# Mutating a nanobody against a ThiS family protein

The target is a ThiS family protein from Pelotomaculum.

Target sequence: MGSEPASPITVKFKSYVTPSEHVEGFESGKEFPLKLRAAITLEELVQQLFSKNRNHIGFKVVNGKVVKDKVLSDGDLIEIYRLMGGG

Starting nanobody, with residues numbered sequentially along the chain: QVQLVESGGGLVQAGGSLRLSCAASGYTSSIVYYGWFRQAPGKEREGVAAMRAGDGRTLYADSVKGRFTISRDKGKNTVYLQMDSLKPEDTATYYCAAISRDDGGEFTDHWGQGTQVTVSS

Predicted complex (target, then binder):
């Protein structure tokens, strides 16, 4: 007990972009709880989940604010909106 | 199927205002959110504003927050972008977009044709 790693956090995650990596509990456009290591940043999370399709992301939103990056905290609401591309 | 038609672009002096309109038609009840994007020559396309269709919650890029307002007229299925305090940096082609959910639960992008906004100094 004398030396513990930082506690994991749980965020609320919702994405209109389907992760290129498998994400347990994911449904497009539906919010679900996602457990993450402490001190993970939004950009690190995006790289982990959307490693092959991050160019499909239009807005990254944390707690209602569009951001480039943020060190994520327990309880943060994360929303990923599509980059609406022409075909 | 959803169609989007944009209008309202033009030339305006810095400090001026424009209002863009986006008329949505077709199966509009399937739309889950609307967005406005813009693209200036030589730059990547960027999101400007978004609105969730269900609860009307709005989102703005930092560069336009406090100056631009996305809104919707439910009776006409029309989404607007009110652009106030325009700057030369706002010069771009502006695109309306919508995301719809199909019967299988998949999301589909819909685009307008784009409308030019030019802000002179």
């Amino acid at each position: 007990m004398g030396s513990e790693p930082a506690s994991p956090i749980t965020v609320k995650f919702k994405s209109y972009v389907t992760p290129s990596e498998h994400v347990e509990g994911f449904e497009s456009g539906k919010e679900f709880p996602l457990k993450l290591r402490a001190a993970i940043t939004l950009e690190e999370l995006v790289q982990q989940l959307f490693s092959k399709n991050r160019n499909h992301i239009g807005f990254k939103v944390v707690n209602g604010k569009v951001v480039k990056d943020k060190v994520l905290s327990d309880g943060d609401l994360i929303e990923i909106y599509r980059l609406m591309g022409g075909g | 199927q959803v169609q989007l038609v944009e209008s309202g672009g033009g030339l305006v002096q810095a400090g001026g205002s424009l209002r863009l309109s986006c008329a949505a038609s077709g199966y509009t009840s399937s739309i889950v959110y609307y967005g406005w994007f813009r693209q200036a020559p030589g730059k990547e396309r960027e999101g400007v504003a978004a609105m969730r269709a269900g609860d009307g919650r709005t989102l703005y890029a930092d560069s336009v927050k406090g100056r631009f307002t996305i809104s919707r007229d439910k009776g006409k299925n029309t989404v607007y972008l009110q652009m106030d305090s325009l700057k030369p940096e706002d010069t771009a082609t502006y695109y309306c977009a919508a995301i719809s959910r199909d019967d299988g639960g998949e999301f589909t992008d819909h685009w307008g044709q784009g409308t030019q906004v030019t802000v002179s100094s």

All structures and binding outcomes here are computed, and none has been tested by experiment.

## 1. G35D + F107L

In silico, the G35D + F107L mutant's affinity improves greatly over the starting nanobody. In CDR1, G35 has no lasting contact, whereas D35 reaches the target's M84. In CDR3, the smaller L107 keeps phenylalanine's contacts with target Y16 and S28 but lets go of G29. The nanobody's framework R45 also joins in, lying against target L83 and hydrogen bonding to the M84 backbone.

A closer fit around M84 may explain the gain, though neither mutation can be credited alone. This mutant becomes the parent, the design on which further mutations are made.

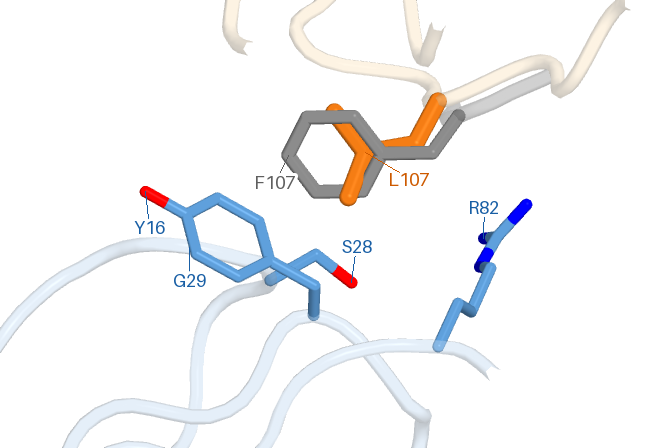
F107L near target Y16, S28, G29 and R82, with the old side chain in gray, the new one in orange and target residues in blue. In every panel, a dashed line is a polar contact in that particular model; a bond that most other predictions lack is treated as absent in the text.

## 2. L59T + L107I

L59T + L107I is predicted to be a much worse binder than the parent, and it cannot be placed reliably on the target. The parent's L59, in CDR2, rests against target V61, V66 and Y81, a hydrophobic patch that a shorter, more polar threonine would probably cover poorly. Isoleucine at 107 branches closer to the backbone than leucine and may fit differently against target Y16. Either change could be responsible, and the parent stays.

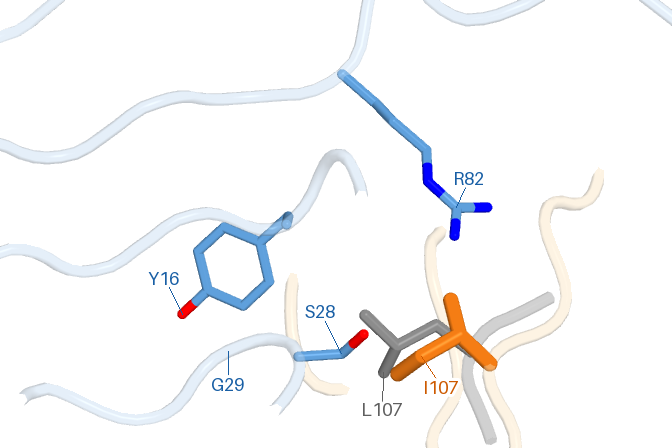
L107I near target Y16, S28, G29 and R82, with the mutant laid onto the parent's pose.

## 3. I99V

Once I99V is made, the modelled interaction with the target is strengthened. This CDR3 position touches target R82 and M84 both before and after, so the contacts do not explain the gain. Valine keeps the branched, hydrophobic character with one carbon fewer, which may sit more comfortably. I99V is carried into the new parent.

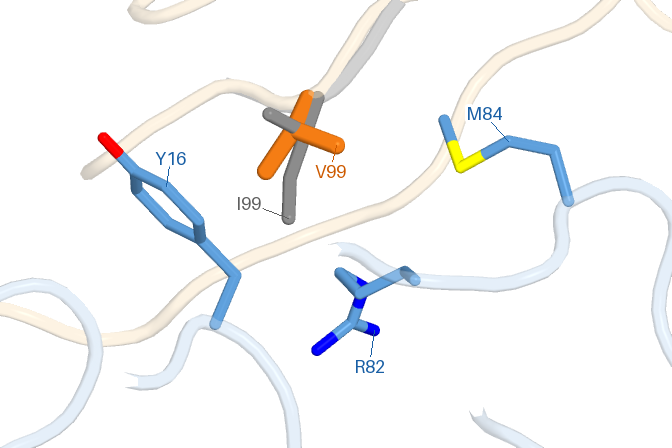
I99V beside target Y16, R82 and M84.

## 4. Y33V + D35G

The computed affinity of Y33V + D35G falls far below the parent's, and no dependable binding pose emerges. In the parent, CDR1's Y33 lies against target Y16 and Y81 and hydrogen bonds to the backbone of target R82. Valine has neither the ring nor the hydroxyl for this role, while glycine at 35 removes the side chain that meets target M84. Both mutations are discarded.

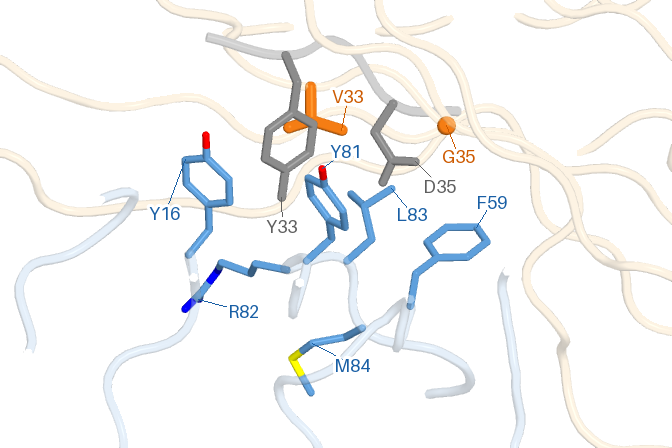
Y33V + D35G among target Y16, F59, Y81, R82, L83 and M84.

## 5. Y33P + G105A

Y33P + G105A is expected to bind much more weakly than the parent, and its position on the target is uncertain. Proline gives up the nanobody's aromatic contacts and hydrogen bond at 33, and it constrains the backbone. G105, in CDR3, only grazes target S28, although alanine could restrict the loop's shape. Losing Y33 is the likelier cause, but the pair cannot establish that.

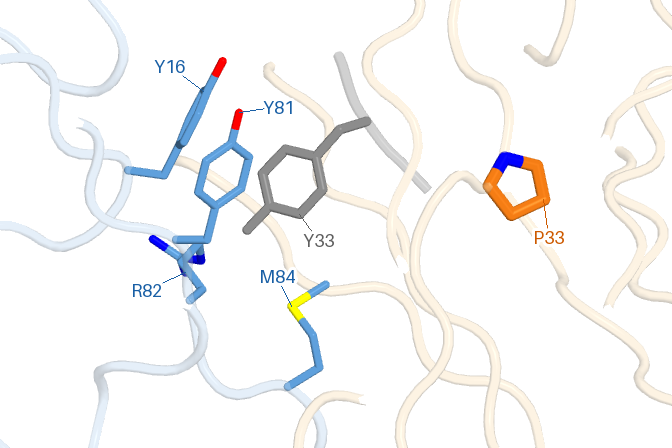
Y33P near target Y16, Y81, R82 and M84, with the mutant laid onto the parent's pose.

## 6. R52V + H110D

With R52V + H110D in place, the predicted interaction grows stronger. R52, in CDR2, forms a salt bridge with target E79 but also sits near the like-charged target K14. V52 has neither interaction and merely brushes target Y81. In CDR3, H110 has a faint contact with target M84 that D110 lacks. Elsewhere, the nanobody's V99 loses touch with target R82, and its R57, which also pairs with E79, now lies near K14.

One arginine may be enough beside this mixed-charge patch, but the two mutations are not separated. Both pass into the new parent.

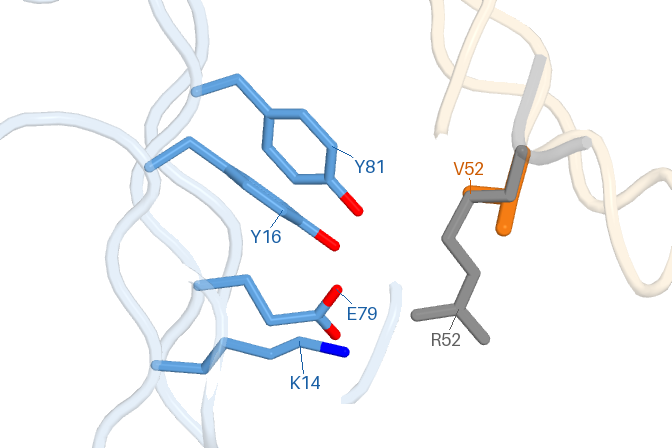
R52V near target K14, Y16, E79 and Y81.

## 7. Y33F

In silico, Y33F's affinity declines steeply relative to the parent. The phenylalanine ring still meets target Y16 and Y81, but the hydrogen bond to the target's R82 backbone is gone. Because only a hydroxyl is removed, this is good evidence that the bond matters and that an aromatic ring alone is insufficient. The parent keeps Y33.

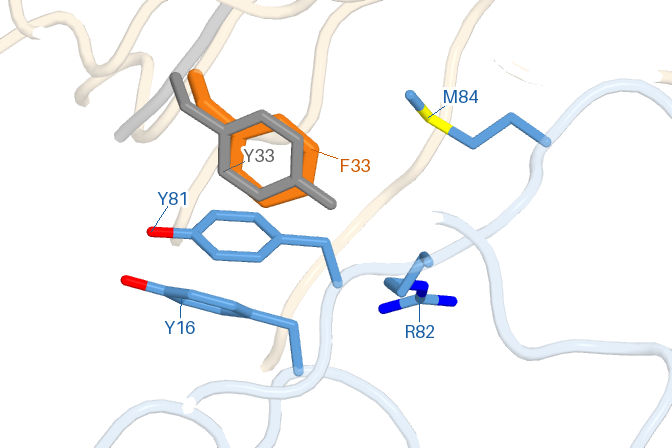
Y33F beside target Y16, Y81, R82 and M84.

## 8. L107E + D109W

The L107E + D109W mutant is a far poorer binder than the parent in the model. E107 still meets target Y16 and S28 and adds a hydrogen bond to S28. W109, in CDR3, spreads over target R82, L83 and M84 but forfeits the aspartate's salt bridge with R82. The nanobody's D35 and A97 lose target M84 as its W111 gains it, and its F37 loses target G85.

The new contacts apparently cannot repay the lost charge pair and the rearranged packing, so the parent stands.

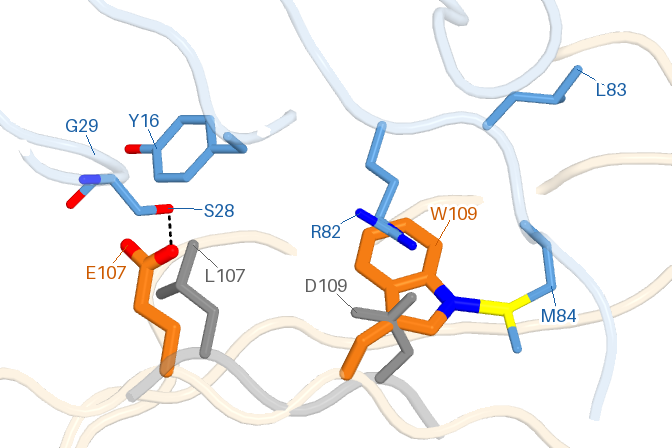
L107E + D109W near target Y16, S28, G29, R82, L83 and M84.

## 9. R101E + L107N

Once R101E + L107N is made, the computed interaction is severely undermined. R101, in CDR3, hydrogen bonds to the backbone of target S28, whereas E101, which cannot donate that bond, finds no stable partner. Polar N107 leaves target Y16 and S28 and only skims R82. Together the mutations seem to release this part of CDR3 from the target, and neither is kept.

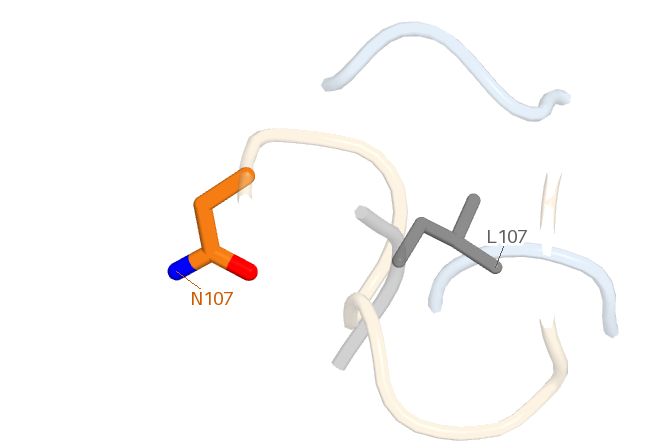
L107N, with the parent laid onto the mutant's pose and no target residue close enough to be drawn.

## 10. L59N

Predicted affinity drops sharply with L59N, and the mutant has no trustworthy pose. Asparagine is close to leucine in size, but it offers a polar amide to the hydrophobic surface of target V61, V66 and Y81. This single mutation suggests that the patch needs a nonpolar partner, which also fits the result with L59T + L107I. L59 stays.

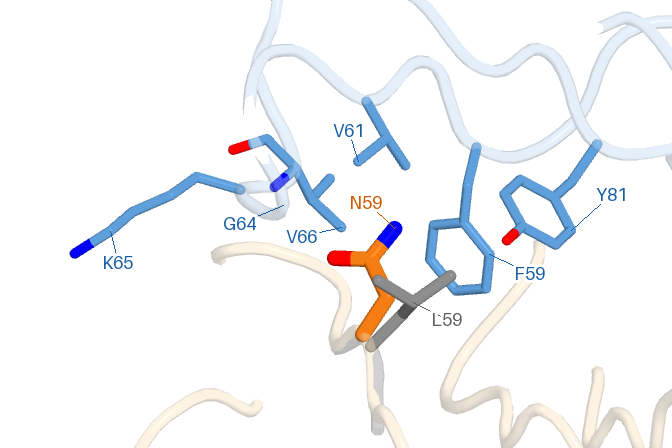
L59N near target F59, V61, V66 and Y81, with the mutant laid onto the parent's pose.

## 11. D35S + R101L

D35S + R101L is predicted to bind the target much less well than the parent does. The shorter S35 hardly reaches target M84. L101 remains at the edge of target S28, but its hydrocarbon side chain cannot form arginine's hydrogen bond. Two separate contacts weaken at once, so the cost cannot be divided between them. The parent is unchanged.

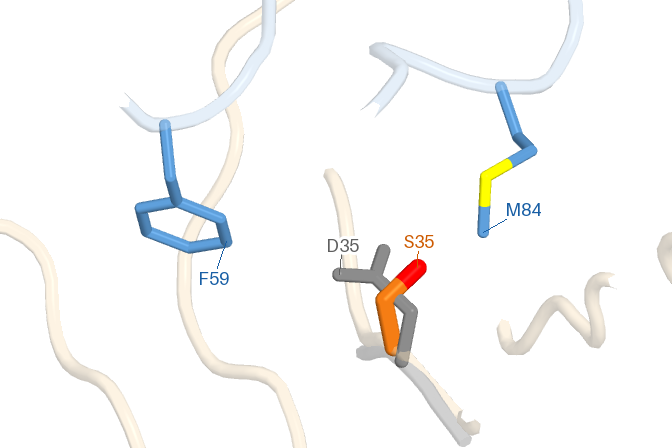
D35S beside target F59 and M84.

## 12. V99A + D109W

V99A + D109W greatly weakens the modelled interaction. Alanine at 99 retains only a marginal contact with target M84, so it may be too small where valine suffices. W109 touches target R82 and M84 but again lacks the salt bridge. Since D109W is present in two unfavorable pairs, it is a suspect, and V99A's own effect remains unknown. Neither is kept.

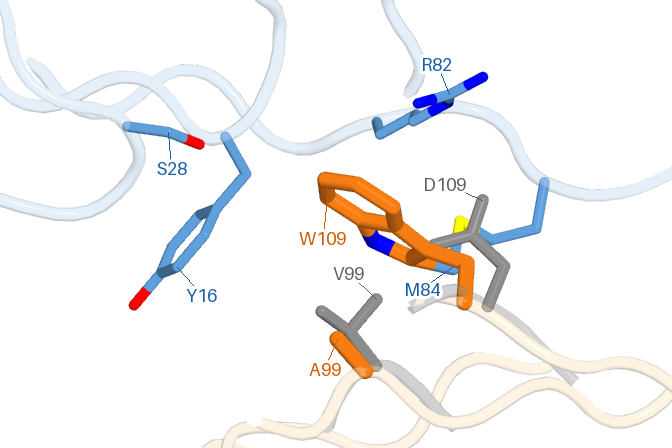
V99A + D109W near target Y16, S28, R82 and M84.

## 13. D109L

In silico, D109L's affinity is far lower than the parent's. Leucine still touches target R82 and M84, but it has no charge to pair with the arginine. The nanobody's D35 and V99 also lose M84, while its W111 picks it up. D109 thus appears to supply a useful salt bridge and perhaps to help seat the target's methionine. It remains in the parent.

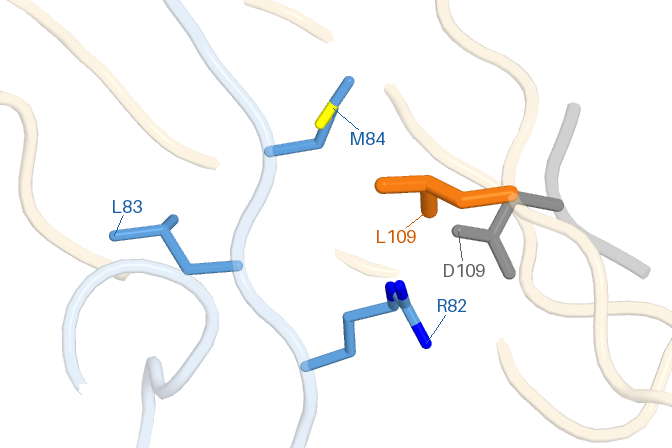
D109L beside target R82, L83 and M84.

## 14. R57N + D109Q

R57N + D109Q is expected to be a much weaker binder than the parent. N57, in CDR2, escapes the repulsion from target K14 but also loses the salt bridge to E79 and a hydrogen bond to Y81. Q109 touches target R82 without a salt bridge and leaves M84. The nanobody's framework contacts shift from target G85 toward L83 and M84, and its D35 loses M84. Removing both charge pairs plausibly explains the decline, and the parent stays.

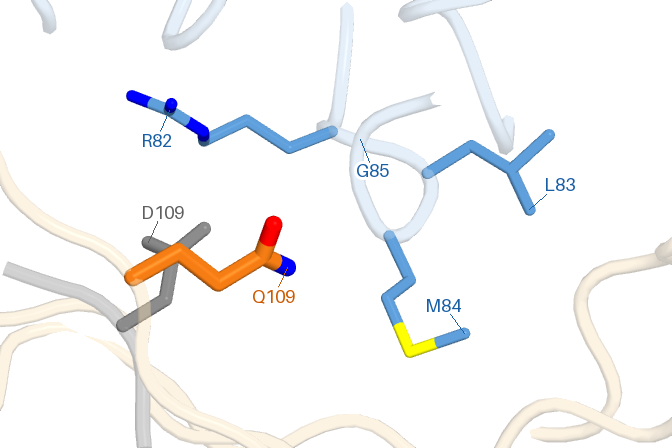
D109Q, from the R57N + D109Q mutant, near target R82, L83, M84 and G85.

## 15. Y33N

Once Y33N is made, the predicted interaction is badly undermined, and the binding pose becomes unreliable. Asparagine can form hydrogen bonds, but it is probably too short to reach the target's R82 backbone and has no ring to set against Y16 and Y81. Taken with Y33F, this suggests that the position needs both ring and hydroxyl. Y33 is retained.

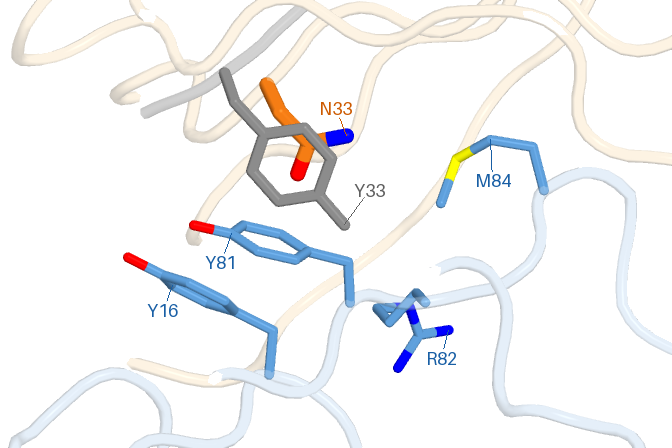
Y33N beside target Y16, Y81, R82 and M84.

## 16. D109Q

The computed affinity of D109Q declines relative to the parent. Glutamine stays against target R82 and gains a hydrogen bond to the G85 backbone, but loses the salt bridge and the M84 contact. The nanobody's D35 again loses M84, its F37 and R45 shift toward target L83 and M84, and its A61 reaches target F59.

A neutral polar group seems to be an incomplete substitute for the charge. The decline is smaller than with R57N + D109Q, which implies that R57 contributes too. The parent is kept.

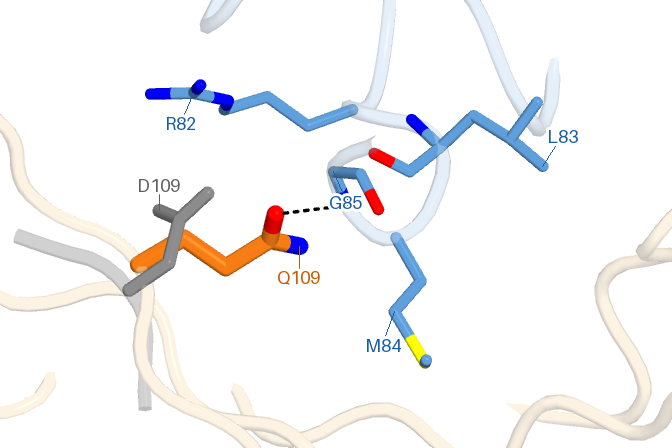
D109Q alone, near target R82, L83, M84 and G85.

## The final design and what the target wants

The best design is mutant 6, which carries G35D, R52V, I99V, F107L and H110D. Its interface is modelled with confidence, and it is predicted to bind far better than the starting nanobody.

Final sequence: QVQLVESGGGLVQAGGSLRLSCAASGYTSSIVYYDWFRQAPGKEREGVAAMVAGDGRTLYADSVKGRFTISRDKGKNTVYLQMDSLKPEDTATYYCAAVSRDDGGELTDDWGQGTQVTVSS

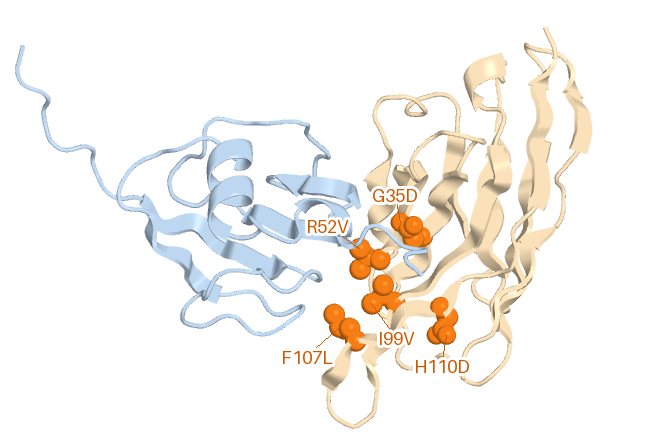
The final complex, with the target in pale blue, the nanobody in pale orange and the side chains that differ from the start as orange spheres.

The predictions favor three nanobody residues most clearly, each supported by single mutations. Y33 sets a ring against target Y16 and Y81 and a hydroxyl toward the R82 backbone. L59 covers the hydrophobic patch of target V61, V66 and Y81. D109 offers a negative charge to target R82.

Around target M84, they favor valine over isoleucine at nanobody position 99, alongside D35 and A97, while framework F37, R45 and W111 line the target's L83–G86 tail. Evidence from paired mutations supports keeping the nanobody's R57 for target E79 and Y81, its R101 as a donor to the target's S28 backbone, and its nonpolar L107 beside target Y16. Its R52 appears dispensable.

The predictions argue against removing either the ring or the hydroxyl at nanobody position 33, making 59 polar, or trading the charge at 109 for hydrophobic bulk or a neutral amide.